The target was a DUF6966 domain-containing protein from the Telluria group.

Target sequence: MQENVQTVLLEMASLLRAYYDTDWGKAYEKLANYIVVSPDETARRILASYGGMGSINDVVLTSAGRPLIEENNRFDLLRSQLKRLCLNSLNGPSIS

Starting nanobody: QVQLVESGGGLVQAGGSLTLSCVASGRTSGVFTTGWFRQAPGKEREFVAAIDVWLDVINYADSVKGRFTISRDDAKNTVYLQMNSLKPEETAVYYCAAEELTVSGGEPRFIAYWGQGTQVTVSS

The two are predicted to dock like this:
């Protein structure tokens, strides 16, 4: 069970729904539900969102067409934390 | 190893429509997104649209929103780009691209696969 990952996903989903894209917010809410049940597969799906085609890295939070400073700073921290947590979660012991 | 084959390019009048197809074959199980890029003469390749099938999200470049629609048919391993209200400046070679994620040794690797491209020419 990865409750830190779930908490980060839910906060990111809230920001995405409010200031970016409802579908992205819903996607991250689904991931937050799945991380409890299928943590390794869910971590892989989260990491896929960091790919090069319309990725989470391209997100800028806006209101009325204006970028939001504090919300984007928070989102940047969460985005970095989420990636690190998922990579750490998937690091298993080396096969020797 | 994923192979991508585009089709559906051609000549069309401004304001017209075209549908591009991209058929994927090979080992596609790790492919999480498929999309389209385009390259006009003398310009850099630019993103057009992508569909992420692991997250169920679609992304469009701002310049095509409302006119282009990306969709998929999983039974045929095919991704489509419906292009409506085409403009002469959208004349370009359109490339299908796919991304595969592998995670090994504590690092994610994103491997990109590209088709050969299909020419779209929009006459004024």
């Amino acid at each position: 069970m990865q409750e830190n990952v779930q908490t980060v996903l839910l906060e990111m989903a809230s920001l995405l729904r409010a200031y970016y894209d409802t579908d992205w917010g819903k996607a991250y809410e689904k991931l937050a539900n799945y991380i409890v049940v299928s943590p390794d597969e869910t971590a892989r799906r989260i990491l896929a969102s960091y790919g090069g085609m319309g990725s989470i890295n391209d997100v800028v939070l806006t209101s009325a067409g204006r970028p939001l400073i504090e919300e984007n700073n928070r989102f940047d921290l969460l985005r970095s934390q989420l990636k690190r947590l998922c990579l750490n979660s998937l690091n298993g012991p080396s096969i020797s | 190893q994923v192979q991508l084959v585009e089709s559906g390019g051609g000549l069309v009048q401004a304001g017209g429509s075209l549908t591009l197809s991209c058929v994927a074959s090979g080992r596609t199980s790790g492919v999480f997104t498929t999309g389209w890029f385009r390259q006009a003469p003398g310009k850099e390749r630019e993103f057009v649209a992508a569909i992420d099938v692991w997250l169920d999200v679609i992304n469009y470049a701002d310049s095509v929103k409302g006119r282009f629609t990306i969709s998929r048919d999983d039974a045929k391993n095919t991704v489509y780009l419906q292009m409506n209200s085409l403009k002469p400046e959208e004349t370009a070679v359109y490339y299908c691209a796919a991304e595969e994620l592998t995670v090994s040794g504590g690092e994610p690797r994103f491997i990109a696969y590209w088709g050969q491209g299909t020419q779209v020419t929009v006459s004024s």

All structures and binding outcomes described here were computed, and none was measured.

## Variant 1: F32L/T34A

Both replacements were in the nanobody's CDR1 (numbered sequentially along the chain), where F32 rested on target A48 and T34 grazed target M53. My read on F32L/T34A: probably a large loss in predicted affinity.

The variant could not be placed reliably on the target, so no contacts explained the loss. The starting design remained the parent.

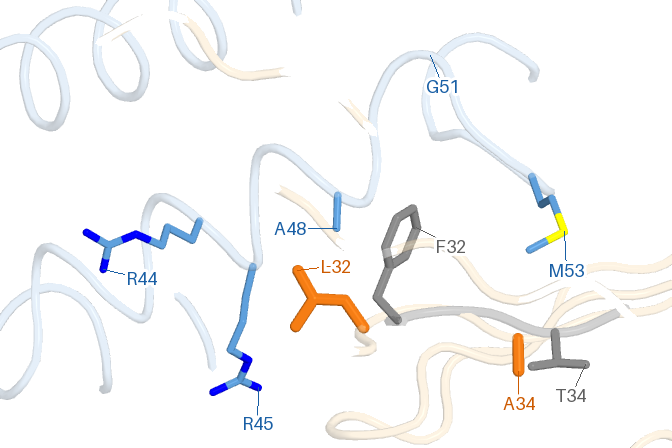
F32L/T34A near target R44, R45, A48, G51 and M53, with old side chains gray, new ones orange and target residues blue. Only one of the repeated predictions is pictured each time, with dashes for its possible hydrogen bonds; the text goes by what most predictions agree on, which may be fewer bonds.

## Variant 2: A98W/V103E

In CDR3, A98 lightly touched target M53, and V103 brushed target R44, L47 and L90. For binding this target, A98W/V103E was predicted to be strongly unfavorable.

No dependable binding mode emerged. Tryptophan's bulk or a charge beside two target leucines may have been responsible. The parent was kept.

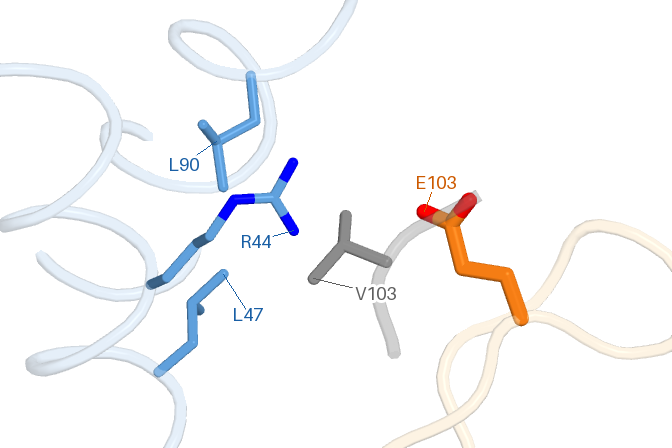
V103E laid onto the parent's pose, with target R44, L47 and L90.

## Variant 3: F32H/V53L

F32 in CDR1 lay against target A48, while V53 in CDR2 had no lasting target contact. With F32H/V53L in place, the target was predicted to be engaged far better than by the parent.

H32 still lay against target A48 and also hydrogen-bonded to its backbone, while L53 stayed off the target. Binder N59 traded a bond to target W24 for one to Y20, and binder I58 gained a backbone bond to W24. A ring that both packs and donates a hydrogen bond plausibly suited this site, though neither replacement was tested alone. This variant became the parent.

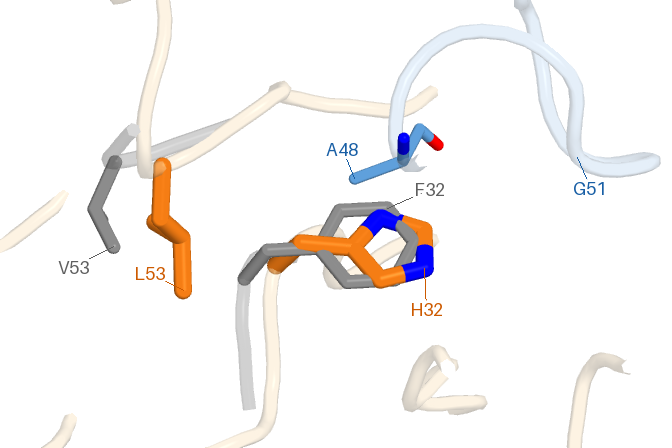
F32H/V53L with target A48 and G51.

## Variant 4: P108A/F110Y

In CDR3, P108 leaned on target K83 and L87, and F110 covered target A48, Y50 and G51. Against the parent, the P108A/F110Y variant won on predicted affinity.

Y110 contacted target L47, Y50 and G51 and hydrogen-bonded to the L47 backbone. A108 only skimmed target L87, while binder V103 settled onto L47. The added hydroxyl may have anchored the loop, although removing proline could also have helped. Both replacements were carried forward.

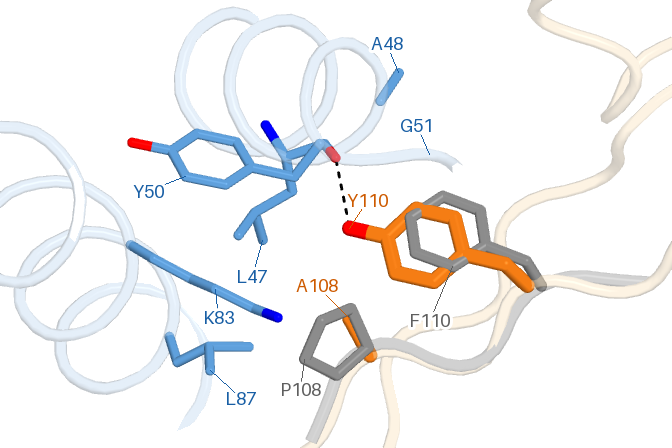
P108A/F110Y with target L47, A48, Y50, G51, K83 and L87.

## Variant 5: L55F/A98I

L55 in CDR2 sat against target L31, and A98 in CDR3 grazed target M53. I read L55F/A98I as a probable loss in modelled affinity.

F55 spread across target W24, A27, Y28, L31 and S49, while I98 still hardly reached target M53. The hydrogen bonds from binder H32 to target A48 and from binder N59 to target Y20 disappeared, suggesting that wider packing came at the expense of polar contacts. The parent stayed.

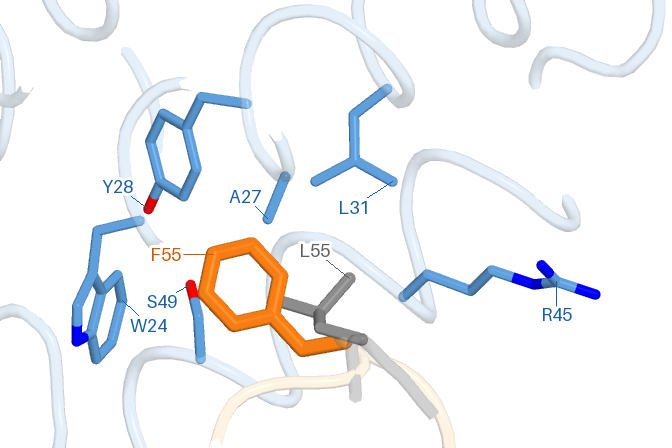
L55F among target W24, A27, Y28, L31, R45 and S49.

## Variant 6: D52N/I58T

Both CDR2 residues made only glancing contact, D52 with target A48 and S49, and I58 with target W24. Toward this target, D52N/I58T was computed to be favorable.

N52 hydrogen-bonded to the target A48 backbone, T58 remained marginal, and binder L55 gained contact with target S49. Asparagine can donate a hydrogen bond to a carbonyl, which charged aspartate cannot. That was a likely reason, though T58 may have contributed. This variant became the parent.

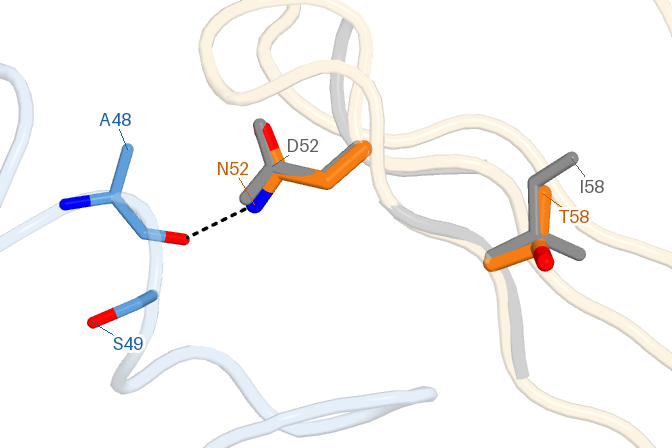
D52N/I58T with target A48 and S49.

## Variant 7: T34G/G35D

T34 and G35 in CDR1 each just reached target M53. With T34G/G35D in place, the modelled engagement of the target was worse than the parent's.

G34 made no steady contact and D35 only grazed target M53. Binder T33 and A97 lost their packing there, and binder N59 lost a bond to target W24. A carboxylate near methionine, or a looser backbone from glycine, could have been costly. Neither replacement was kept.

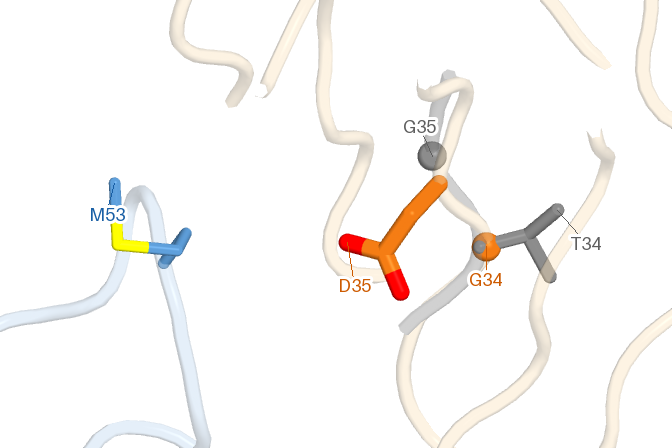
T34G/G35D beside target M53.

## Variant 8: W54Q/V57R

In CDR2, W54 lay across target R44, R45 and A48, and V57 touched target D23 and W24. Against the parent, W54Q/V57R lost heavily on predicted affinity.

Q54 kept contact with target A48 and made a backbone hydrogen bond to R45. R57 contacted target D23, W24 and A27, forming a salt bridge with D23. These exposed polar contacts probably could not make up for an indole lying along two arginines, though R57 may have carried its own cost. The parent was retained.

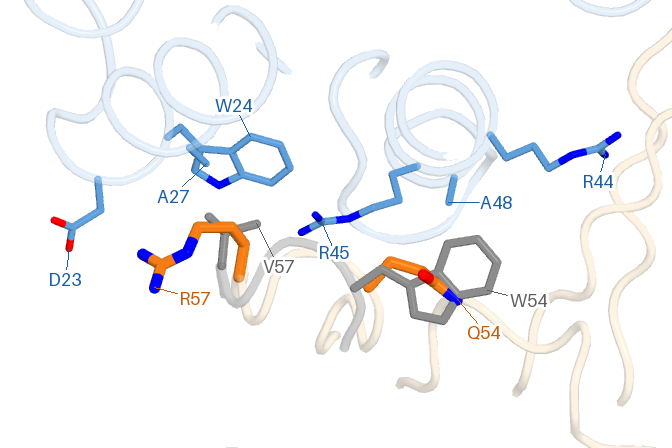
W54Q/V57R with target D23, W24, A27, R44, R45 and A48.

## Variant 9: G35S/G106S

G35 in CDR1 brushed target M53, and G106 in CDR3 made a backbone hydrogen bond to target N91. My read on G35S/G106S: probably no real difference in predicted affinity.

S35 had no steady target contact, and S106 skimmed target L87 and N91. Binder T33, A97 and N59 lost the same contacts as in variant 7, so those losses alone were unlikely to explain that earlier result. The small serines seemed tolerated but were not carried forward.

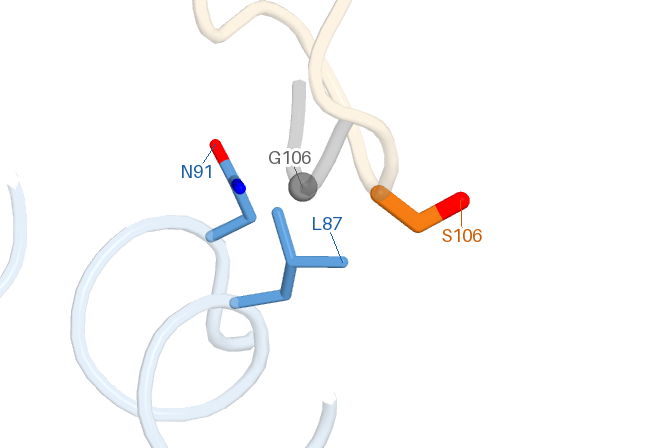
G106S near target L87 and N91.

## Variant 10: T33A/V57I

T33 in CDR1 pressed on target M53, and V57 in CDR2 on target D23 and W24. The prediction for T33A/V57I against this target was unfavorable.

A33 scarcely reached target M53, I57 shifted to target W24 and A27, and binder N59 lost its bond to target Y20. A poorer fit around the methionine or a nudged CDR2 could have accounted for it. The parent stayed.

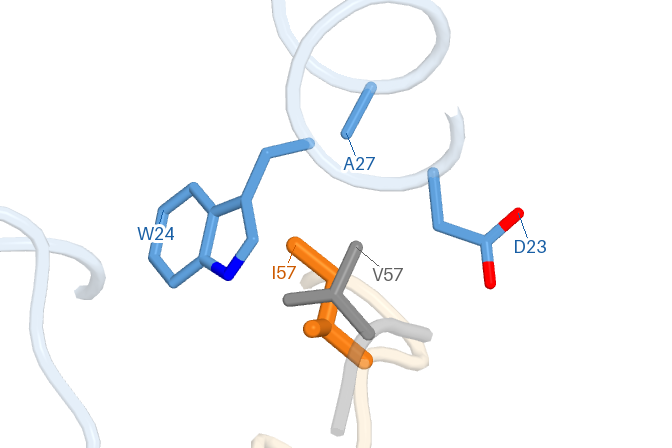
V57I with target D23, W24 and A27.

## Variant 11: H32G/Y110F

H32 in CDR1 and Y110 in CDR3 hydrogen-bonded to the target backbone at A48 and L47, respectively. With H32G/Y110F in place, the target was expected to be bound less well than by the parent.

Both bonds vanished, as did the one from binder N52 to target A48. G32 hardly touched A48, although F110 covered target A48, Y50 and G51. This suggested that bonding to the target backbone mattered, without showing which replacement cost more. Neither was kept.

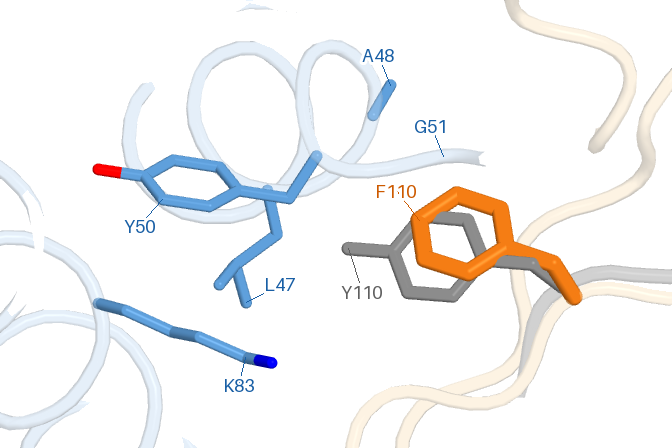
Y110F with target L47, A48, Y50, G51 and K83.

## Variant 12: L55Y/A97Y

L55 in CDR2 nestled against target L31, R45 and S49, and A97 in CDR3 against target M53. Compared with the parent, L55Y/A97Y lost by a wide margin on computed affinity.

Y55 instead met target W24, A48 and S49, and Y97 only grazed target M53. Binder N52 and N59 lost their bonds to target A48 and Y20, respectively. One or both tyrosines were probably too large for their sites. The parent was unchanged.

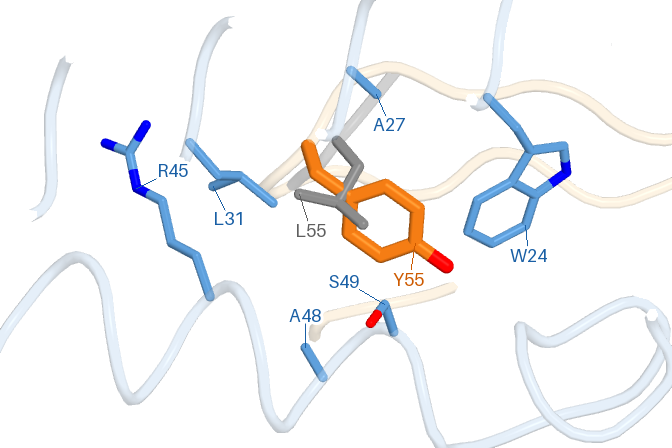
L55Y among target W24, A27, L31, R45, A48 and S49.

## Variant 13: G35L/Y110L

G35 in CDR1 lay at the edge of target M53, while Y110 in CDR3 covered target L47, Y50 and G51. I read G35L/Y110L as a probable drop in predicted affinity.

L110 retained only target G51 and made no bond to L47, while L35 gained no real hold on target M53. Losing the ring and its hydroxyl was a plausible cause, as was crowding at binder position 35. The parent was kept.

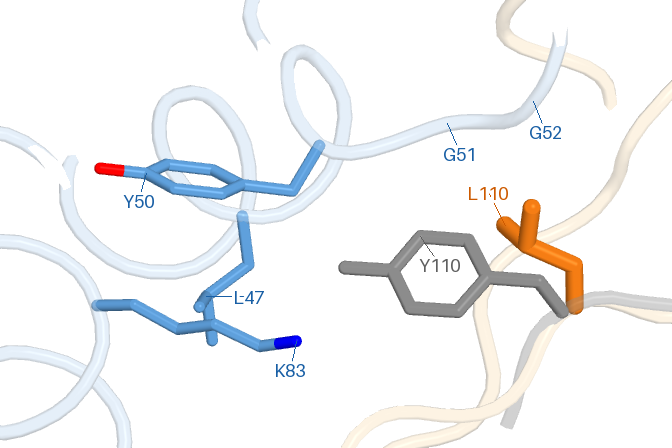
Y110L with target L47, Y50, G51, G52 and K83.

## Variant 14: V57M/E99Y

V57 in CDR2 touched target D23 and W24. E99 in CDR3 rested on target G51 and hydrogen-bonded to the target G52 backbone. For this target, V57M/E99Y was modelled as highly unfavorable.

M57 added contact with target A27, Y99 touched target G52 without bonding to it, and binder N59 lost its bonds to target Y20 and W24. The target's glycine-rich loop probably suited a carboxylate, which can accept bonds from backbone amides, though M57 may have shared the blame. Neither replacement was adopted.

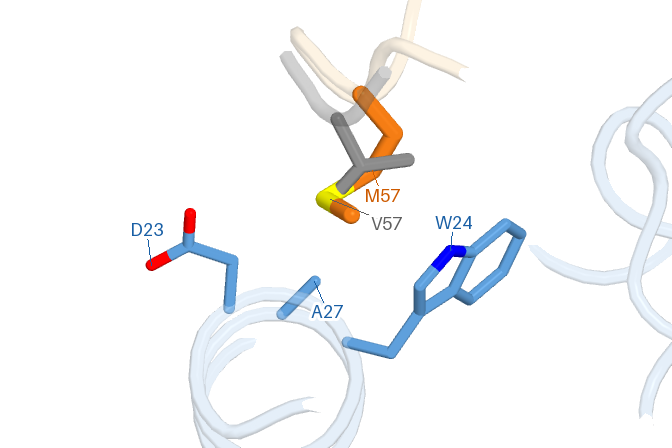
V57M with target D23, W24 and A27.

## Variant 15: T58F/Y110V

T58 in CDR2 brushed target W24, and Y110 in CDR3 bonded to target L47 while covering Y50 and G51. With T58F/Y110V in place, predicted engagement of the target was far worse than the parent's.

F58 remained peripheral and V110 reached only target G51. Binder N52 and N59 lost their bonds to target A48 and W24, respectively. Valine seemed too short to stand in for tyrosine, although F58's share was unresolved. The parent stayed.

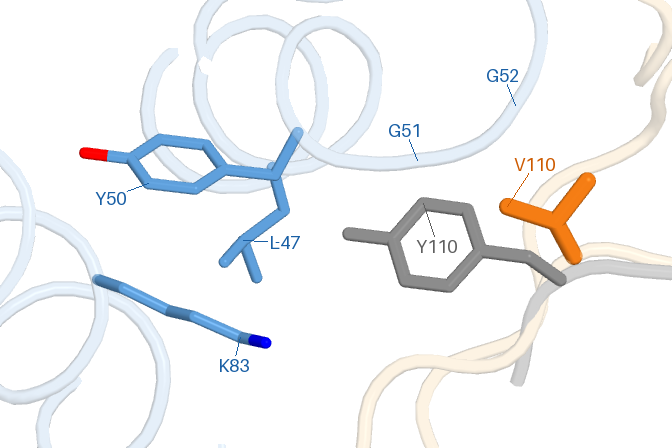
Y110V with target L47, Y50, G51, G52 and K83.

## Variant 16: T34I/L55F

T34 in CDR1 grazed target M53, and L55 in CDR2 contacted target L31, R45 and S49. Against the parent, the T34I/L55F variant lost on modelled affinity.

I34 made no steady contact, and F55 exchanged target L31 and R45 for W24 and A27. Binder N59 again lost its bond to target Y20, suggesting that a ring at position 55 displaced CDR2. The parent was retained.

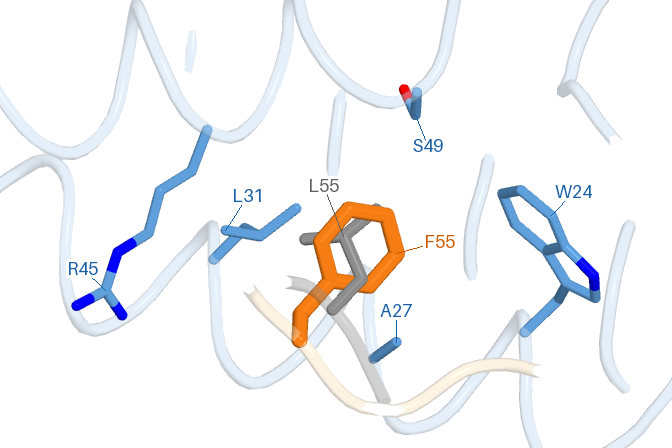
L55F with target W24, A27, L31, R45 and S49.

## Variant 17: L55F/V57L

Within CDR2, L55 met target L31, R45 and S49, and V57 met target D23 and W24. My read on L55F/V57L: probably a loss in computed affinity.

L57 kept valine's partners, but F55 touched only target A27 and S49. Binder N52 and N59 lost their bonds to target A48 and Y20, respectively, again consistent with an ill-fitting ring. Neither replacement was kept.

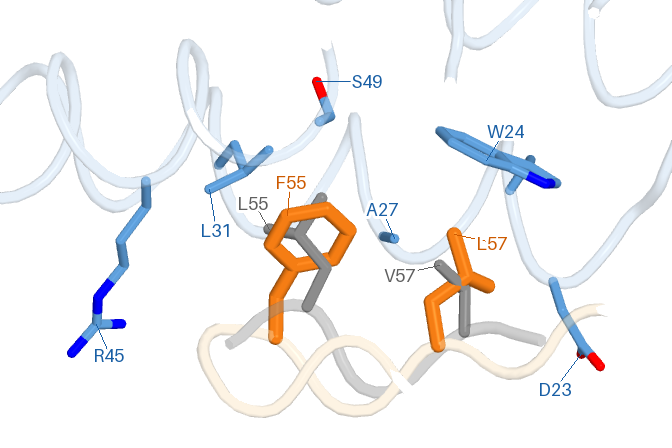
L55F/V57L with target D23, W24, A27, L31, R45 and S49.

## The resulting design

The best design was variant 6, carrying F32H/D52N/V53L/I58T/P108A/F110Y. It was predicted to bind far better than the starting nanobody, with a confidently modelled interface.

Final sequence: QVQLVESGGGLVQAGGSLTLSCVASGRTSGVHTTGWFRQAPGKEREFVAAINLWLDVTNYADSVKGRFTISRDDAKNTVYLQMNSLKPEETAVYYCAAEELTVSGGEARYIAYWGQGTQVTVSS

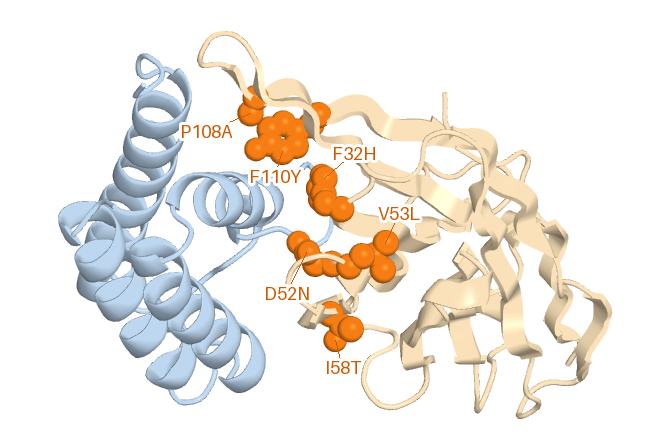
The whole final complex, with the target pale blue, the binder pale orange and side chains that differ from the start as orange spheres.

## What the predictions favored

The predictions favored side chains that hydrogen-bonded to the target's backbone: binder H32 and N52 to A48, Y110 to L47, and E99 to G52. Around these, they favored broad rings at binder W54, over target R44 and R45, and at Y110, over target Y50 and G51. Binder L101 and V103 supplied aliphatic packing around target L47.

Target M53 was enclosed by binder F37 and the small T33 and A97. In CDR2, the modest aliphatic side chains of L55 and V57 fared best, alongside an N59 amide bonded to target Y20 and W24.

Because replacements came in pairs, the cautions for individual binder positions remained inferences. The predictions disfavored aromatics at 55, anything larger than valine at 57, bulk at 97 or 98, and bulk or charge at 35. They also disfavored replacing T34, W54, E99 or Y110, and touching more target residues generally did not pay when existing hydrogen bonds were lost.